# Tuning a minibinder against a DUF4176 protein

The target is a DUF4176 domain-containing protein from Lactobacillales. Its site combines an exposed strand edge with neighboring loops and helices.

Target sequence: MMKLLPIGTIIILENGTQELMITARYPLYDNEGEIGYFDYAGCLYPQGMTSEENYFFNQEDIKKVIFTGYESLEEIELRKNILEQIQTTSYKKINIKEALD

Starting minibinder, 85 residues: GIKPKLSLLQWQQGDDIVLRAFMKGKTVTASFPATERDIDAIAEIIRDEVRKVNLSEKDKERMFKFMLDVAKDVVARGGKPIAVN

Co-folded model of the target and the binder:
């Protein structure tokens, strides 16, 4: 299986010290009219989700995995389906540099 | 990580596709049946929800266009989102 982290995984980004909890996989981003995706969205841990505090990032931006989320059968099946769908997408993966521009 | 200025999550909730867009601290959620193929019907659902949000008319139009473009892709995929939890 491709490396896609489960929901609830806690990580630290290369450029930070704050713990983030993964809350979504392959969120979409409107890059000035061009739609692309990131690997993950996350919220601040332990603060949780607020309407304004979603961070988008990619696998390569992760410095450290602190805690791997719970992998129920349903979660494993969902990740498999997500990975299948992303293989055929026309959306491009956006890196952080492109998004900051 | 970045905090995107306009982003969207998509998932299937039961028999419905749910799209949730975020812009300037505001959230708009629209849902439509996974079997729905009528883009004009979906556009009306999305427009009705976007109309309610406290954003400028320019930002509302941008959000509407983004959500509708994603909905078109979901329909083209046979009612299957790229899936985000």
């Amino acid at each position: 299986m491709m490396k896609l982290l489960p929901i609830g995984t806690i990580i630290i980004l290369e450029n930070g010290t704050q713990e983030l909890m993964i809350t979504a996989r392959y969120p979409l981003y409107d890059n000035e009219g061009e739609i692309g995706y990131f690997d993950y969205a996350g919220c601040l841990y332990p603060q949780g989700m607020t309407s304004e505090e979603n961070y988008f990032f990619n696998q390569e931006d992760i410095k450290k995995v602190i805690f791997t989320g719970y992998e129920s059968l349903e979660e494993i099946e969902l990740r498999k389906n997500i990975l299948e769908q992303i293989q055929t997408t026309s959306y491009k993966k956006i890196n952080i540099k492109e998004a900051l521009d | 990580g970045i905090k995107p200025k306009l982003s969207l999550l998509q998932w299937q909730q039961g028999d419905d596709i749910v799209l949730r867009a975020f812009m300037k601290g505001k959230t708009v959620t629209a849902s439509f049946p996974a079997t729905e193929r009528d883009i004009d019907a979906i556009a009306e659902i999305i427009r009705d929800e976007v109309r309610k949000v406290n954003l400028s008319e320019k930002d509302k139009e941008r959000m509407f266009k983004f959500m509708l473009d994603v909905a078109k892709d979901v329909v083209a995929r046979g009612g299957k989102p790229i899936a985000v939890n």

Every structure here, and every gain, loss or lack of change, is computed rather than measured. Each mutant is made from the best design so far, called the template, and compared with it. Residues belong to the binder unless marked as the target's.

## K5→R + L8→R

Problem: K5 grazes target Y29, while L8, in the first strand, pairs backbones with target L28 and rests against it. Can both become arginine?

Solution: This mutant is expected to be a much weaker binder, and no reliable complex emerges. A charge beside target L28 may be costly, though neither mutation is tested alone.

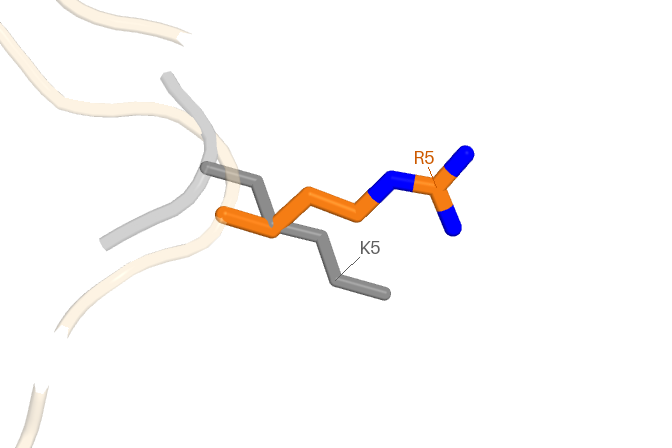
K5→R, with the old side chain gray and the new one orange; target residues, blue in close-ups, are too distant to appear. The close-ups each come from a single predicted structure, whose polar contacts are dashed; a bond that most other predictions lack is treated as absent in the text.

## T27→I + E36→S

Problem: Neither T27, in the third strand, nor loop residue E36 keeps contact with the target. What do isoleucine and serine change?

Solution: Predicted binding is about the same, so the template stays. Both new side chains remain outside the interface.

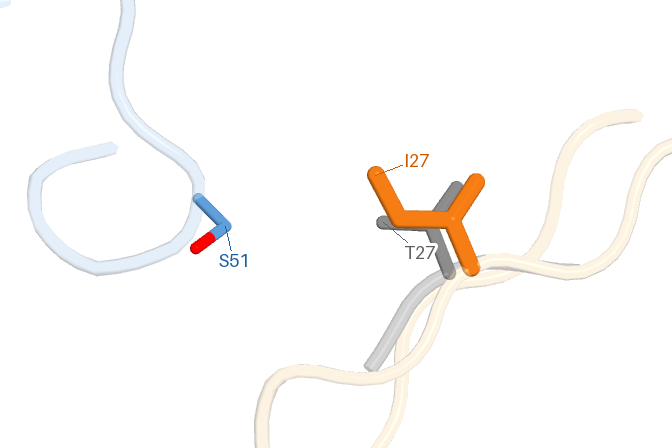
T27→I, with target S51.

## L6→W + R62→S

Problem: Loop residue L6 lies against target D30, their backbones hydrogen-bonded, while R62 in the second helix has no lasting partner. How do tryptophan and serine fare?

Solution: A much weaker binder is expected, with no dependable placement on the target. Tryptophan might crowd the backbone pairing, or serine might destabilize the helix.

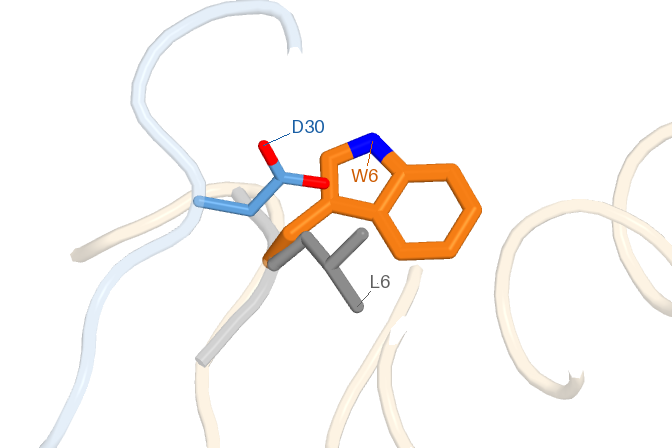
L6→W, with target D30.

## L6→M + L8→E

Problem: L6 and L8 hold target D30 and L28, respectively. Can methionine and glutamate stand in?

Solution: The mutant is expected to be a far weaker binder. M6 keeps its contacts, but E8 retains only the backbone bond. Losing nonpolar contact with target L28 is the likelier cause.

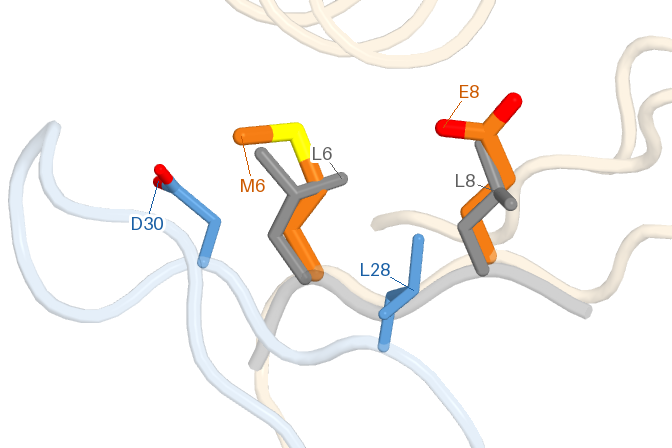
L6→M + L8→E, with target L28 and D30.

## L9→Y + V84→S

Problem: Strand residue L9 sits against target A24 and P27, and V84, in the final loop, brushes target A24 and R25. What do tyrosine and serine do?

Solution: This mutant is expected to be a stronger binder and becomes the template. Y9 additionally reaches target A41 and F56, while S84 pairs backbones with target R25. The ring plausibly fills the nonpolar patch better, but either mutation could contribute.

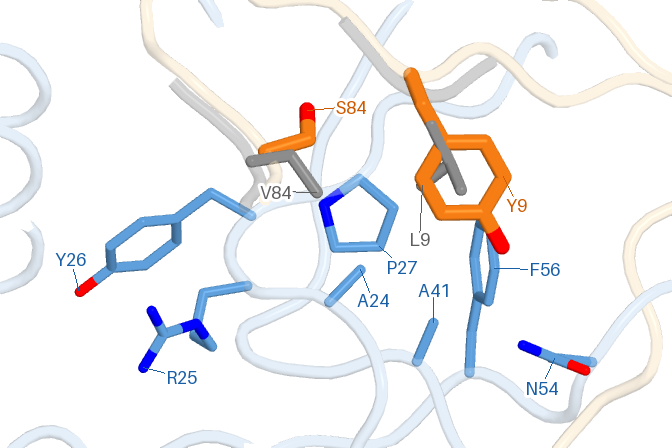
L9→Y + V84→S, with target A24, R25, P27, A41 and F56.

## D73→A + A83→G

Problem: Helix residue D73 leans on target Y91. Loop residue A83 touches target I82, and its backbone bonds to target Q85. What if they shrink to alanine and glycine?

Solution: A weaker binder is expected. Both positions now only skim the target, and I82 loses target T89. Lost surface and a more flexible loop could explain it.

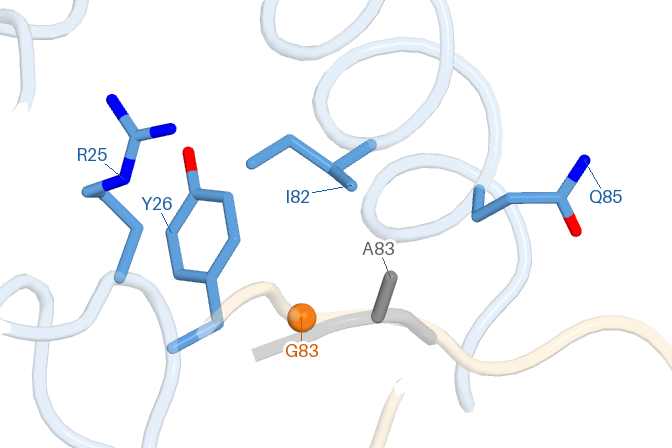
A83→G, with target R25, Y26, I82 and Q85.

## I2→V + L8→I

Problem: I2, in the opening loop, nestles among target Y29, F38, I96, A99 and L100, and L8 covers target L28. Do the similar valine and isoleucine make a difference?

Solution: The result is expected to be a much weaker binder. Both keep their backbone bonds, but V2 loses target L100 and I8 stops packing against target L28. Shape appears to matter as well as hydrophobicity.

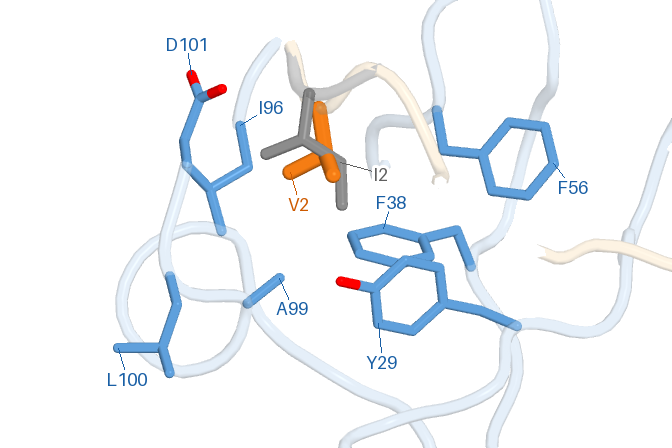
I2→V, with target Y29, F38, F56, I96, A99 and L100.

## F22→R + R77→A

Problem: F22, in the second strand, touches target E53, while helix residue R77 hydrogen-bonds to target Q85 and T88. What follows from arginine at 22 and alanine at 77?

Solution: This pair is expected to give a weaker binder. R22 gains a salt bridge to target E53 and bonds to the backbone of target S51 and E52. However, A77 disengages and the final loop loses hydrogen bonds, which may outweigh those gains.

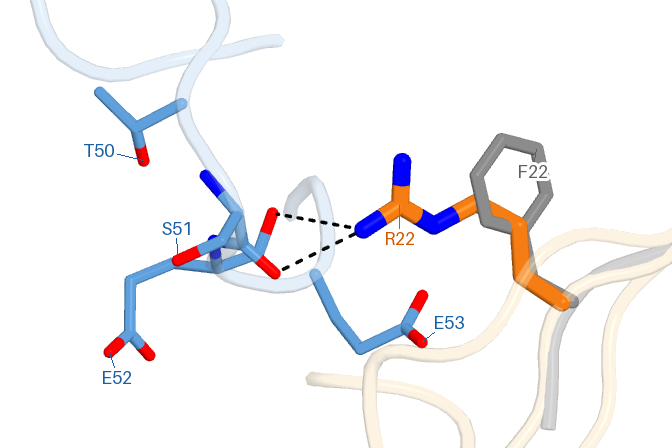
F22→R, with target T50, S51, E52 and E53.

## F66→E + S84→R

Problem: Helix residue F66 covers target L28, D30 and I35, and S84 pairs with target R25. Do glutamate and arginine suit these positions?

Solution: A far weaker binder is expected, and no convincing complex forms. Burying glutamate against nonpolar side chains is probably unfavorable, and R84 might also repel target R25.

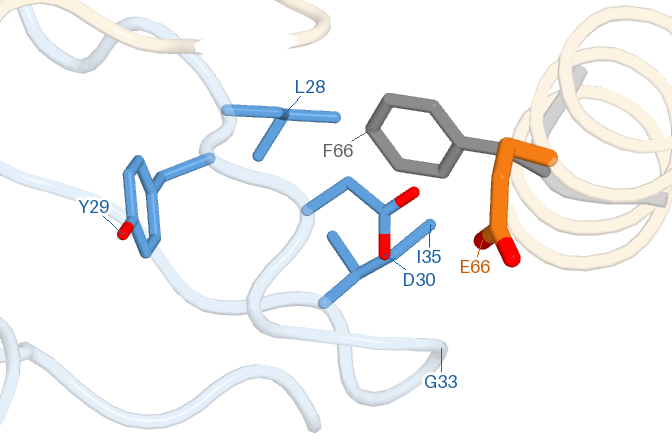
F66→E, with target L28, Y29, D30 and I35.

## P4→H + S84→D

Problem: Loop residue P4 rests on target Y29 and F56, while S84 bonds to the backbone of target R25. What happens with histidine and aspartate?

Solution: This mutant is expected to be a much weaker binder. H4 disengages, I2 and K3 lose contacts, and D84 meets target L78 instead. Proline's rigidity may help position the whole opening loop.

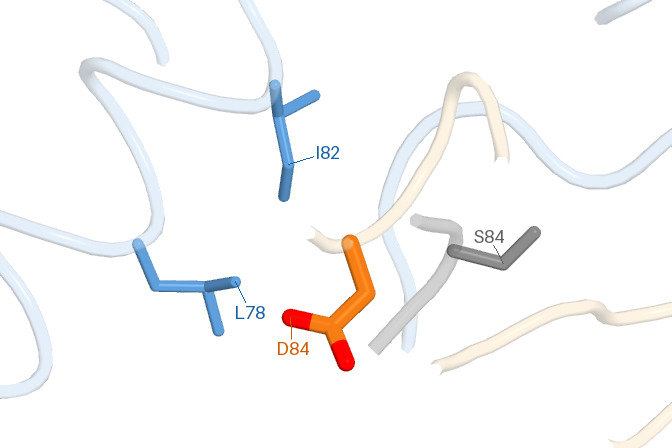
S84→D, with the old binder laid onto the new pose, beside target L78 and I82.

## Y9→L + R77→N

Problem: Y9 spans target A24, P27, A41 and F56, and R77 bonds to target Q85 and T88. How do leucine and asparagine compare?

Solution: They are expected to make a weaker binder. L9 loses target A41 and F56, and N77 only grazes target Q85. Shorter reach at either position could be responsible.

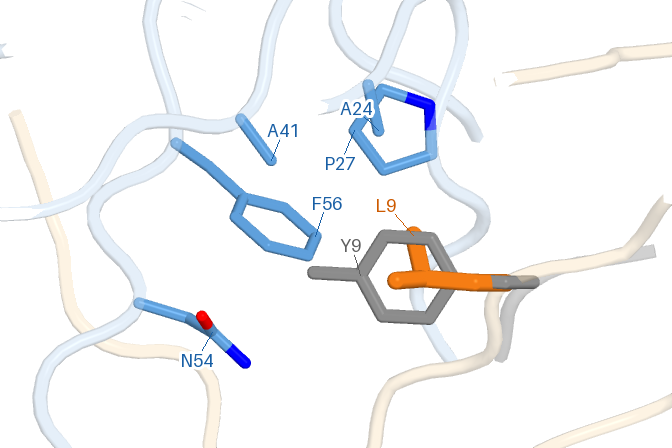
Y9→L, with target A24, P27, A41, N54 and F56.

## K26→R + T27→V

Problem: K26 and T27, in the third strand, have no lasting target contacts. Do arginine and valine matter here?

Solution: The mutant is expected to be a stronger binder and becomes the template. Neither new residue engages the target. R77 gains a bond to target Q85 while P81 and A83 lose theirs, so contacts do not clearly explain the gain.

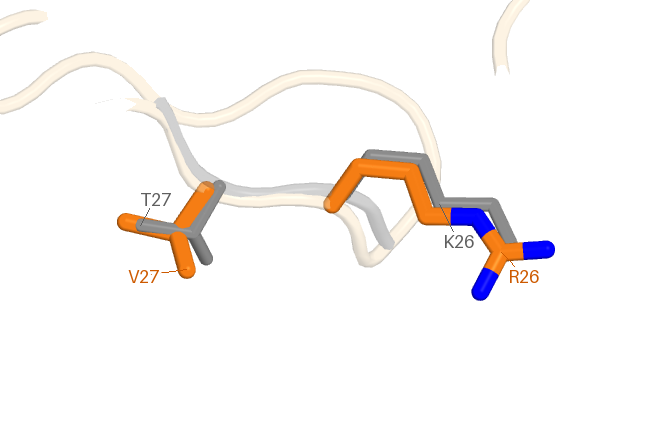
K26→R + T27→V, with no target residue near enough to show.

## R77→Q + K80→A

Problem: R77 bonds to both backbone and side chains of target Q85 and T88, while loop residue K80 brushes target Q85. Will glutamine and alanine serve?

Solution: A weaker binder is expected. Neither new residue holds the target, and I82 loses target I86. Glutamine can donate hydrogen bonds but may lack the necessary reach.

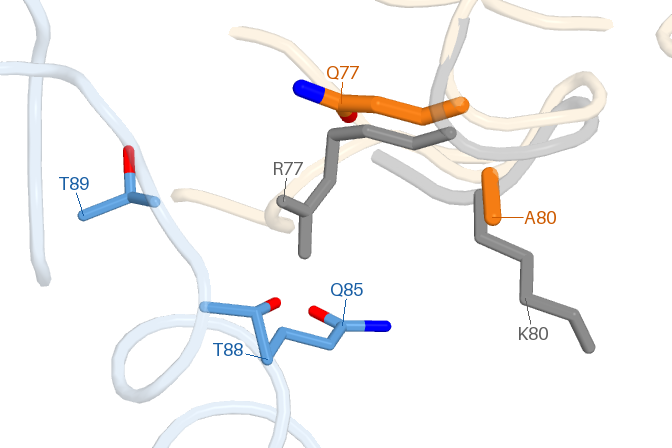
R77→Q + K80→A, with target Q85, T88 and T89.

## D15→N + E49→K

Problem: Loop residue D15 and first-helix residue E49 lie outside the interface. What does shifting the charge with asparagine and lysine do?

Solution: The mutant is expected to be a comparable binder, and the template stays. Both positions remain out of contact, probably explaining the tolerance.

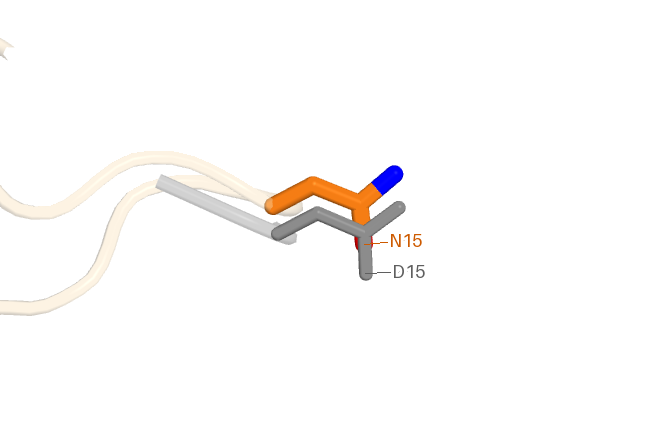
D15→N, with no target residue near enough to show.

## D69→S + I82→L

Problem: Helix residue D69 skims target I35 and Y91, and loop residue I82 lies against target Q85, I86 and T89. How do serine and leucine perform?

Solution: This mutant is expected to be a weaker binder. S69 remains peripheral and L82 adds target Y91, but F66, R77 and N85 lose interactions. A small shift across the interface may be responsible.

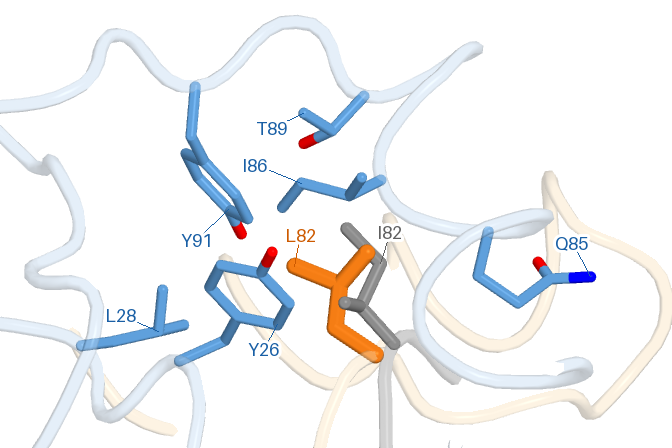
I82→L, with target Q85, I86, T89 and Y91.

## Q10→V + E36→D

Problem: Strand residue Q10 lightly touches target L28, and E36 has no steady partner. What comes of valine and aspartate?

Solution: Expected binding is essentially unchanged, so the template stays. V10 remains marginal, D36 stays out of contact, and gains and losses elsewhere may cancel.

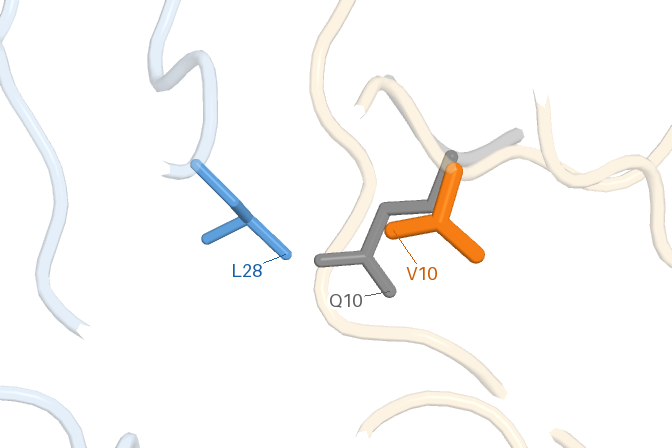
Q10→V, with target L28.

## What this target wants

The best design carries L9→Y + K26→R + T27→V + V84→S and is expected to be a much stronger binder than the start.

Final sequence: GIKPKLSLYQWQQGDDIVLRAFMKGRVVTASFPATERDIDAIAEIIRDEVRKVNLSEKDKERMFKFMLDVAKDVVARGGKPIASN

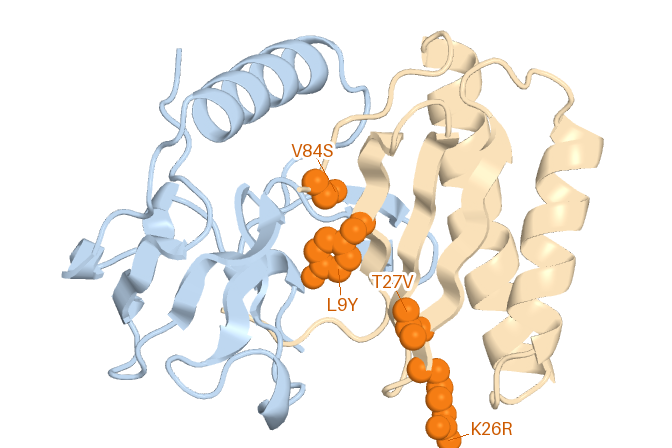
The final complex, with the target pale blue, the binder pale orange and side chains that differ from the start as orange spheres.

The predictions favor backbone pairing from positions 6 and 8 to target D30 and L28, surrounded by closely fitting nonpolar side chains: isoleucine at 2, proline at 4, leucine at 6 and 8, and aromatic rings at 9 and 66. Along the target's helix, they favor arginine's long hydrogen-bonding reach at 77, supported by D73, I82 and A83, with a small serine at 84 beside target R25. R26 and V27 are favored together for unclear reasons.

Because mutations come in pairs, these individual preferences are inferences. The predictions argue against charges at 8, 66 or 84, great bulk at 6, glycine at 83 and shorter side chains at 2, 9 or 77. Even swapping leucine for isoleucine at 8 deserves caution.